Client: The target is a Streptomyces TetR/AcrR family transcriptional regulator C-terminal domain-containing protein: MLSVARALRRRLRDHPHLVALVHERGLTDRMFLPAQRVLAREAHAAGLRGERAAEFVRAVQFQVVGHVLVERNRERAPAQHPAQEELRDAVSAGDDPALARALARPVDTERLFTTAVGALVRALLAPREEHPGADGRPGSR

The starting minibinder has 71 residues: MILSEEELERLFDKFLVKSLSKYIPKLLKDLIEEIKDAKDEEERKERIKYFKEFLEEVYQLIEKHEKEKRR

Structure prediction before any mutation:
């Protein structure tokens, strides 16, 4: 599961102008249909079906493409990143200076992607239950 | 069989080349029209730069696919 997302990210990262242009022209779904097929097979192997499988495919695809586009834009425009002082004032409100320092440093984008997509995949594969105690039958409270 | 990440990357390269062959004529036409429609020389230079970078990415993808086909 995570291997598919990482492989897709690597291939798209090698072609950032292609990815950006495809996105700008609204062609993302058409260009990436083959990737959707691979993701669907992974969803089915994990036991997801129907709407749950569709949600998995869309969520992972959006996450991969979004990471690739944002990572590329950060690489192309490093001077546009806020300085530590600006981050301290805007983000931490003085309560967390370590956060401002960390946000000012370069991003380990591969590690961040792995962490974020791993958490996303775990959430998408988890059982989805709608407030079972709220209806009162099983929990009667 | 479960595919390794390297096998998945080769599969995605194959898919990307196939998808590119379908959409490249439209994407190239659009980029060329944008260069023609540039309002001044500075904008034209930026659009030409983008076009060159896009072409390099297409070239690298096709070249890698042709190497993988020989294996």
């Amino acid at each position: 599961m995570l291997s598919v997302a990482r492989a897709l990210r690597r291939r798209l990262r090698d072609h950032p102008h292609l990815v950006a242009l495809v996105h700008e022209r609204g062609l993302t779904d058409r260009m990436f249909l083959p990737a959707q097929r691979v993701l669907a097979r992974e969803a089915h192997a994990a036991g997801l079906r129907g709407e749950r499988a569709a949600e998995f495919v869309r969520a992972v695809q959006f996450q991969v493409v979004g990471h690739v586009l944002v990572e590329r834009n950060r690489e192309r425009a490093p001077a546009q990143h806020p300085a530590q002082e600006e981050l301290r004032d805007a983000v931490s409100a003085g309560d967390d200076p370590a956060l401002a320092r960390a946000l000012a440093r370069p991003v380990d984008t591969e590690r961040l992607f792995t962490t974020a997509v791993g958490a996303l995949v775990r959430a998408l594969l988890a059982p989805r239950e709608e407030h079972p105690g709220a209806d009162g039958r099983p929990g009667s409270r | 069989m479960i595919l390794s990440e390297e096998e998945l990357e080769r599969l995605f390269d194959k898919f990307l080349v196939k998808s590119l062959s379908k959409y490249i004529p439209k994407l190239l036409k659009d980029l060329i029209e944008e260069i023609k429609d540039a309002k001044d020389e500075e904008e034209r230079k930026e659009r030409i730069k983008y076009f060159k970078e896009f072409l390099e990415e297409v070239y690298q993808l096709i070249e890698k696919h042709e190497k993988e086909k020989r294996r």

Where do they meet?

Consultant: Binder helix 1 runs past target R6, R10 and R11, across a hydrophobic stretch, to target R25. Helix 2 covers the target's H15 to L21 segment. Every structure here, and every gain, loss or tie, is computed rather than measured.

Client: Call the best design so far the parent. Assess whether E53N with K64R damages binding. In helix 2, E53 hydrogen-bonds to target H17, and K64 lies near target R11.

Consultant: It doesn't; predicted binding improves, and this becomes the parent. N53 keeps the hydrogen bond and R64 adds one to target H15, which may help, though neither mutation is tested alone.

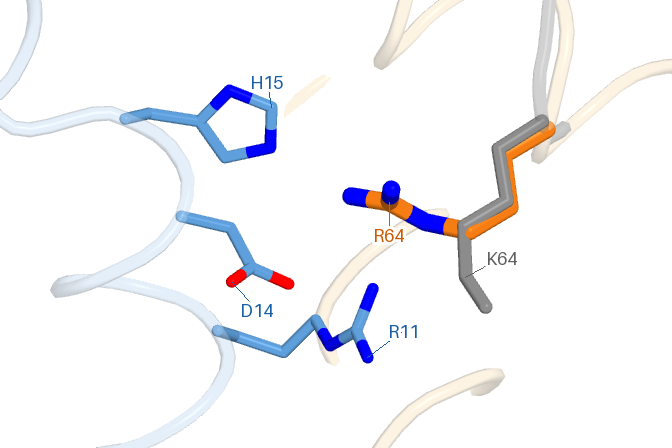
K64R is shown with target R11, D14 and H15, the old side chain gray, the new orange and the target's residues blue. The close-ups each come from a single predicted structure, whose polar contacts are dashed; the text counts only contacts that most of the models share.

Client: L20 grazes target L18 and M31, while Y50 hydrogen-bonds to the target's H17 backbone. After L20K and Y50Q, how well does it bind?

Consultant: Probably far less well. No reliable pose emerges, but placing lysine's charge among hydrophobic groups is a plausible cost.

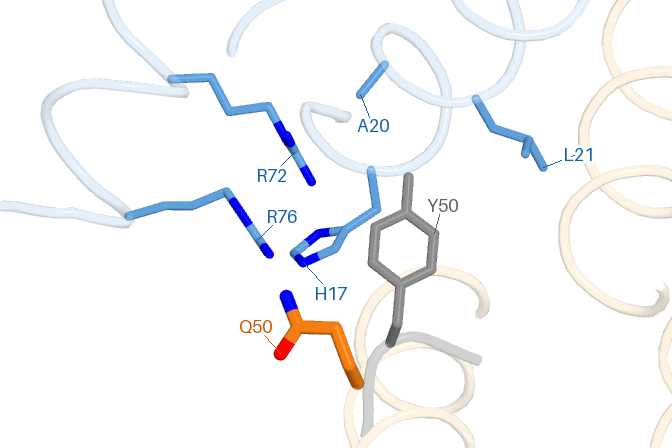
Y50Q is overlaid on the parent's pose near target H17, A20 and L21.

Client: Is D30N with Y50V an improvement? It changes that same tyrosine and an aspartate salt-bridged to target R25.

Consultant: No, a predicted regression. Its placement is uncertain, though neutral asparagine cannot preserve the salt bridge, which may matter.

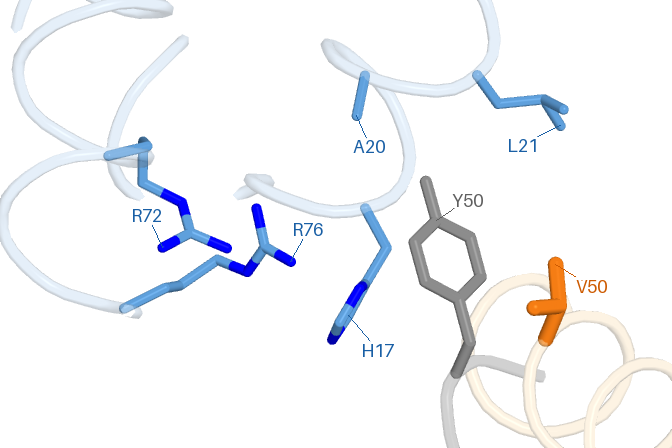
Y50V is shown near target H17, A20 and L21.

Client: Assess whether F15A, Y23L and Q60S damage binding. F15 touches target P34, Y23 meets target L27 and R30, and Q60 has no steady partner.

Consultant: They don't; modelled binding improves, and all three carry forward. A15 fits against target P34 and A35, L23 against target R30 and M31, and S60 brushes target H15. Smaller side chains may let helix 1 settle better.

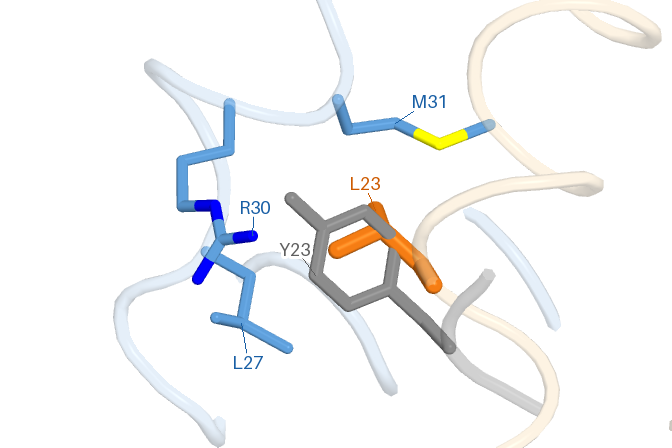
Y23L is shown with target L27, R30 and M31.

Client: E5 salt-bridges target R6, and E57 hydrogen-bonds to the target backbone at H17 and L18. How is binding after E5K and E57S?

Consultant: Probably weaker. K5 only grazes target A7, and S57 touches target L18 without those hydrogen bonds. Serine is likely too short, and lysine poorly suited to an arginine-rich patch.

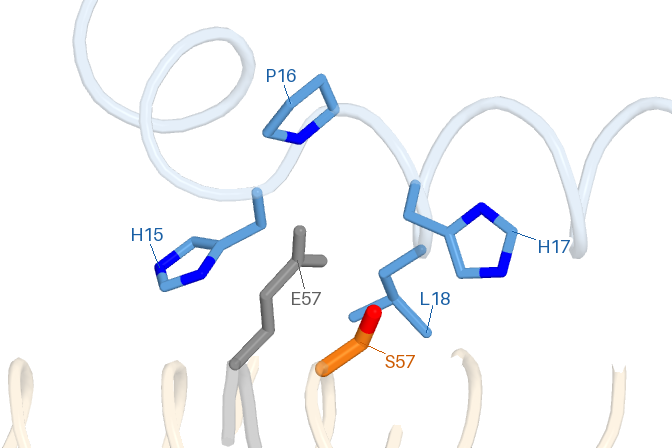
E57S is shown with target H15, P16, H17 and L18.

Client: Does E5R with L23M improve binding? E5 pairs with target R6, and L23 rests on target R30 and M31.

Consultant: No, the prediction worsens. M23 touches target L27 and M31, while R5 loses the salt bridge and sits near target R10, suggesting repulsion.

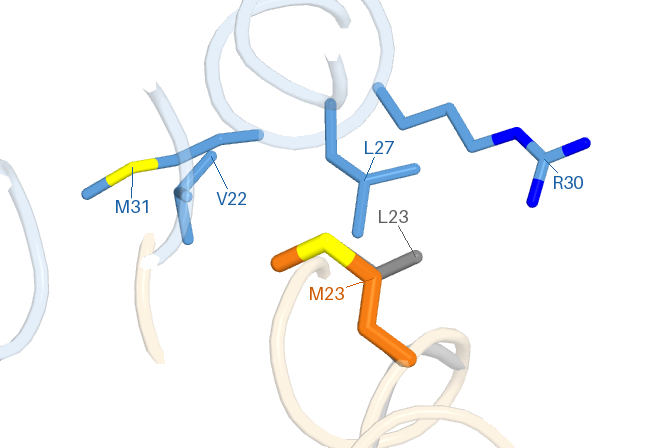
L23M is shown with target L27, R30 and M31.

Client: Assess whether D13A with E57R damages binding. D13 salt-bridges target R11, and E57 holds the target's H17 and L18 backbone.

Consultant: It does; predicted binding suffers. Both replacements still touch those residues, but the salt bridge and hydrogen bonds vanish. Arginine probably cannot replace a carboxylate as a hydrogen-bond acceptor.

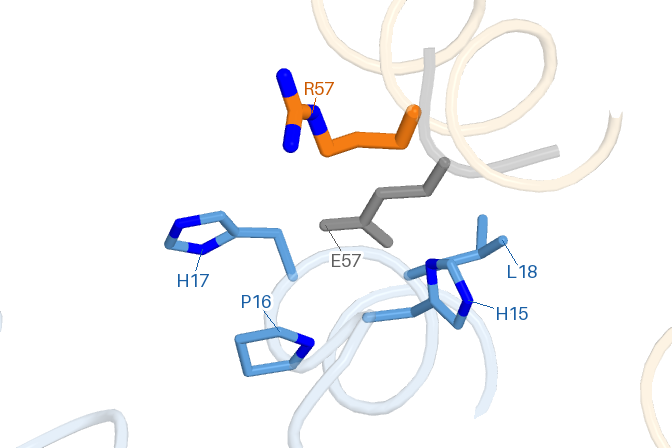
E57R is shown with target H15, P16, H17 and L18.

Client: F12 nestles among target V4, L8, A35, V38 and L39. L16 touches target L12 and M31, and L61 target H15. How well does the F12Y, L16F, L61A variant bind?

Consultant: Probably much less well, with no dependable pose. A hydroxyl in F12's hydrophobic pocket could be costly, as could shortening L61, but the effects are entangled.

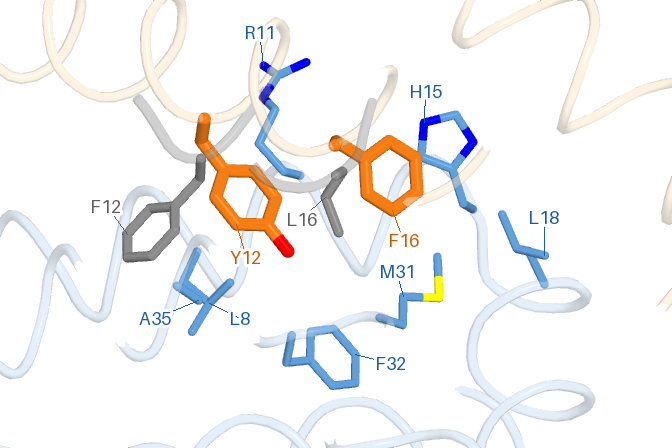
F12Y and L16F are shown with target L8, R11, M31, F32 and A35.

Client: Do L11W, N53H and E57H bring an improvement? L11 touches target V38, while N53 and E57 both hydrogen-bond to target H17.

Consultant: No, a large computed regression, and the binder cannot be placed reliably. Losing E57's carboxylate is again a suspect, alongside tryptophan's bulk.

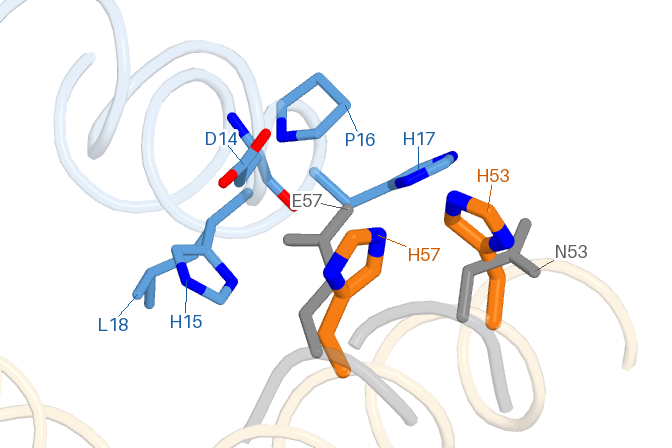
E57H and N53H are overlaid on the parent's pose near target H15, H17 and L18.

Client: Assess whether K26E with Y50K damages binding. K26 touches target L27, and Y50 hydrogen-bonds to the target backbone at H17 and L21.

Consultant: It doesn't; predicted binding improves, giving a new parent. E26 salt-bridges target R30, and K50 target E24. Complementary charges apparently outweigh the tyrosine's lost contacts.

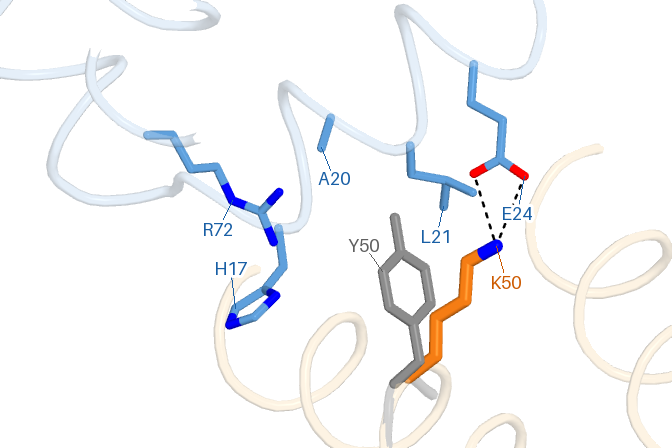
Y50K is shown with target H17, L21 and E24.

Client: L20 contacts target L18 and M31, while I24 has no consistent target contact. How is binding after L20M and I24A?

Consultant: Probably better, and both are kept. M20 touches just target L18, and A24 stays off the interface, so the contacts don't explain the gain.

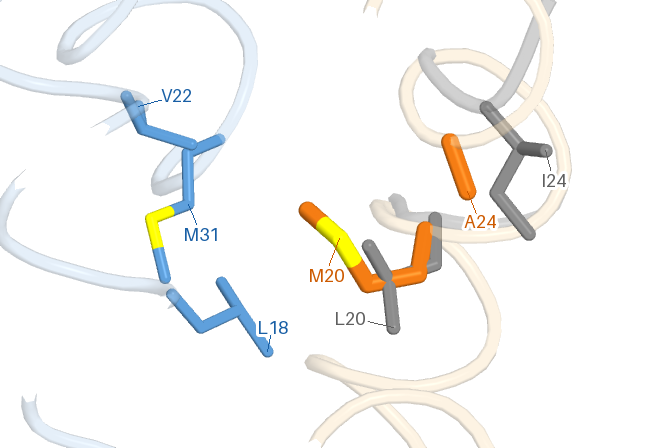
L20M and I24A are shown with target L18, V22 and M31.

Client: Is L16F with N53H an improvement? L16 lies against target L12, and N53 against target H17.

Consultant: No; predicted binding is about the same, so the parent stays. F16 also reaches target L8, M31, F32 and A35, and H53 hydrogen-bonds to target H17. Extra contacts need not pay. The tie does suggest that these mutations' earlier companions caused those losses.

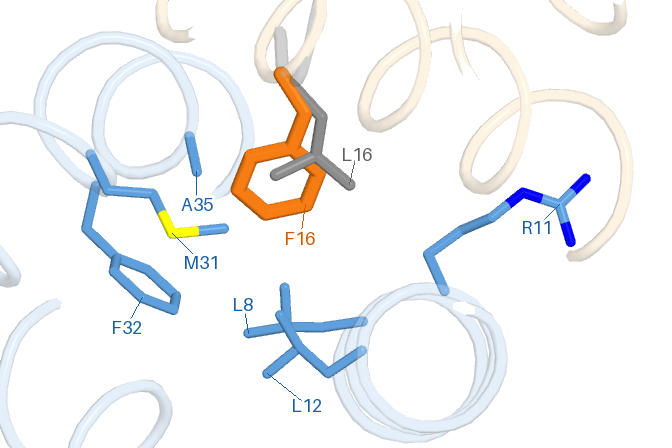
L16F is shown with target L8, L12, M31, F32 and A35.

Client: Assess whether E5F, I62K and R71M damage binding. E5 now salt-bridges target R6 and R10; the others make no steady target contact.

Consultant: They don't; modelled binding improves, and this is the new parent. F5 lies against target R6, A7 and R10. Its ring may gain enough from packing against arginines to replace the salt bridges, though the other mutations could contribute.

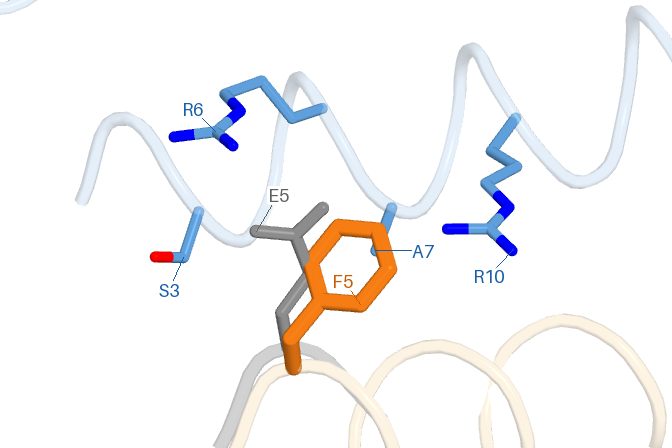
E5F is shown with target R6, A7 and R10.

Client: Binder L27 touches target L21, R25 and L27, and V58 skims target L18. After L27I and V58Y, how well does it bind?

Consultant: Probably about as well, and neither is kept. Both positions retain their partners, which may explain the tie.

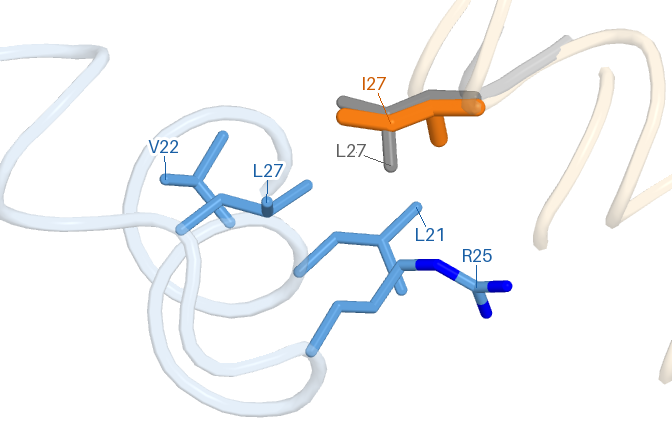
L27I is shown with target L21, R25 and L27.

Client: Does F5W with F54M improve binding? F5 covers target R6, A7 and R10, and F54 target L18 and L21.

Consultant: No, a large predicted regression. W5 touches only target S3, and M54 loses target L21. Tryptophan may be too large for its spot, and methionine too slender to span both leucines.

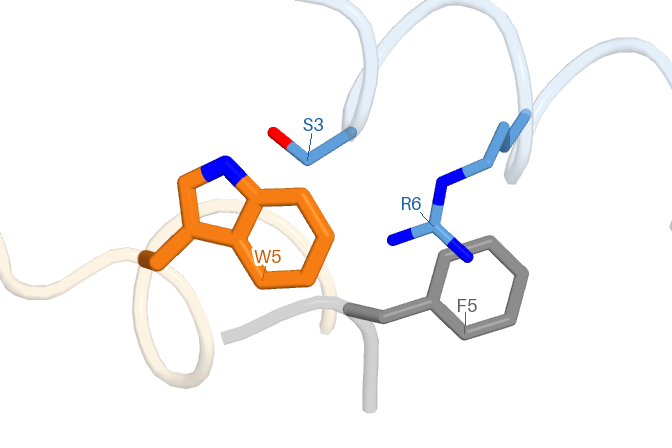
F5W is shown near target S3 and R6, with the parent overlaid on the variant's pose.

Client: Assess whether F5Y, E9W and R64K damage binding. F5 occupies that same patch, E9 salt-bridges target R10 and R11, and R64 touches target R11.

Consultant: They do; predicted binding suffers badly. Y5 loses target R10, W9 touches both arginines without pairing charges, and K64 remains near target R11. The missing E9 salt bridges are a likely contributor.

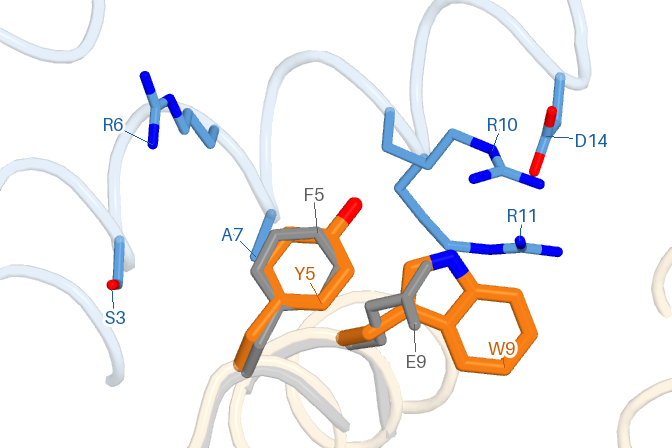
F5Y and E9W are shown with target R6, A7, R10 and R11.

Client: M20 contacts target L18, and L31 target L21. How is binding after M20Y and L31F?

Consultant: Probably far weaker. Aromatic rings may crowd these sites, but there is no trustworthy pose to confirm it.

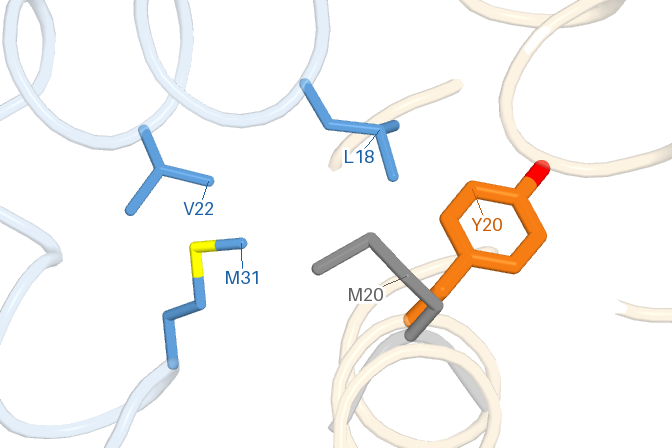
M20Y is overlaid on the parent's pose near target L18, V22 and M31.

Client: Is D30W with L61S an improvement? D30 pairs with target R25, and L61 rests on target H15.

Consultant: No, a steep computed decline, without a settled pose. Losing either the charge pair or the leucine's packing could be responsible; earlier variants changing either position also fare worse.

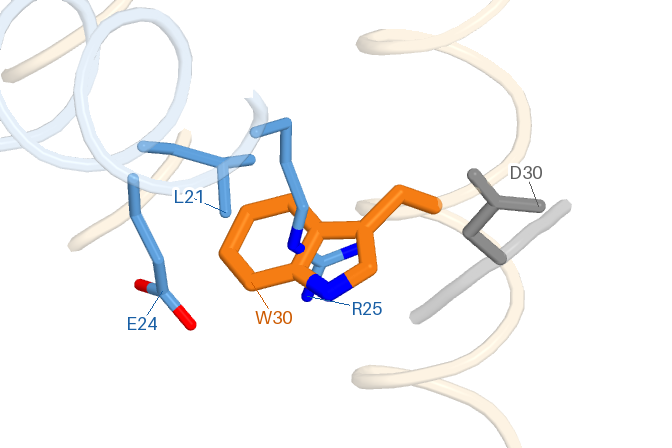
D30W is overlaid on the parent's pose near target L21, E24 and R25.

Client: Which design is best overall?

Consultant: The one carrying E5F, F15A, L20M, Y23L, I24A, K26E, Y50K, E53N, Q60S, I62K, K64R and R71M. It is predicted to bind far better than the start, with a confidently modelled interface: MILSFEELERLFDKALVKSMSKLAPELLKDLIEEIKDAKDEEERKERIKKFKNFLEEVYSLKERHEKEKRM

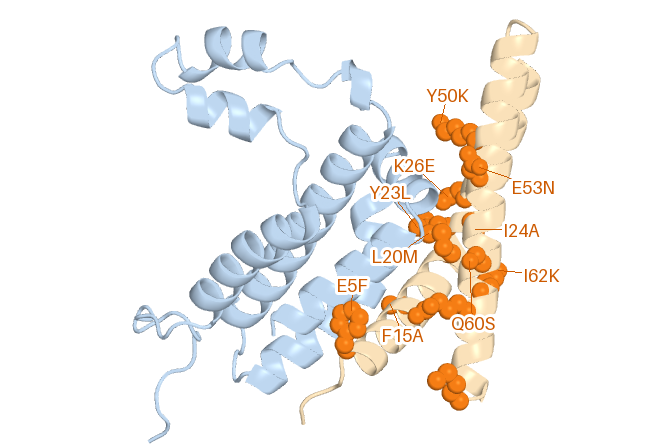
The final complex shows the target in pale blue and the binder in pale orange, with mutated side chains as orange spheres.

Client: What does this target want from a binder?

Consultant: Mutations come in groups here, so individual preferences are inferences. The predictions favor a hydrophobic center built on binder F12 and F54, with small A15 and aliphatic side chains at 20, 23, 27, 31 and 61. Position 16 appears to accept leucine or phenylalanine, and phenylalanine suits position 5.

Around that center, they favor acids facing the target's arginines: binder E9 and D13 by target R11, E26 by target R30, and D30 and E34 by target R25. Binder K50 complements target E24, while E57 holds the target backbone at H17 and L18.

They disfavor variants with positive charge at binder 5 or 20, tyrosine or tryptophan at 5, tyrosine at 12, rings at 20 and 31, a shortened 61, or loss of the acids at 9, 13, 30 and 57.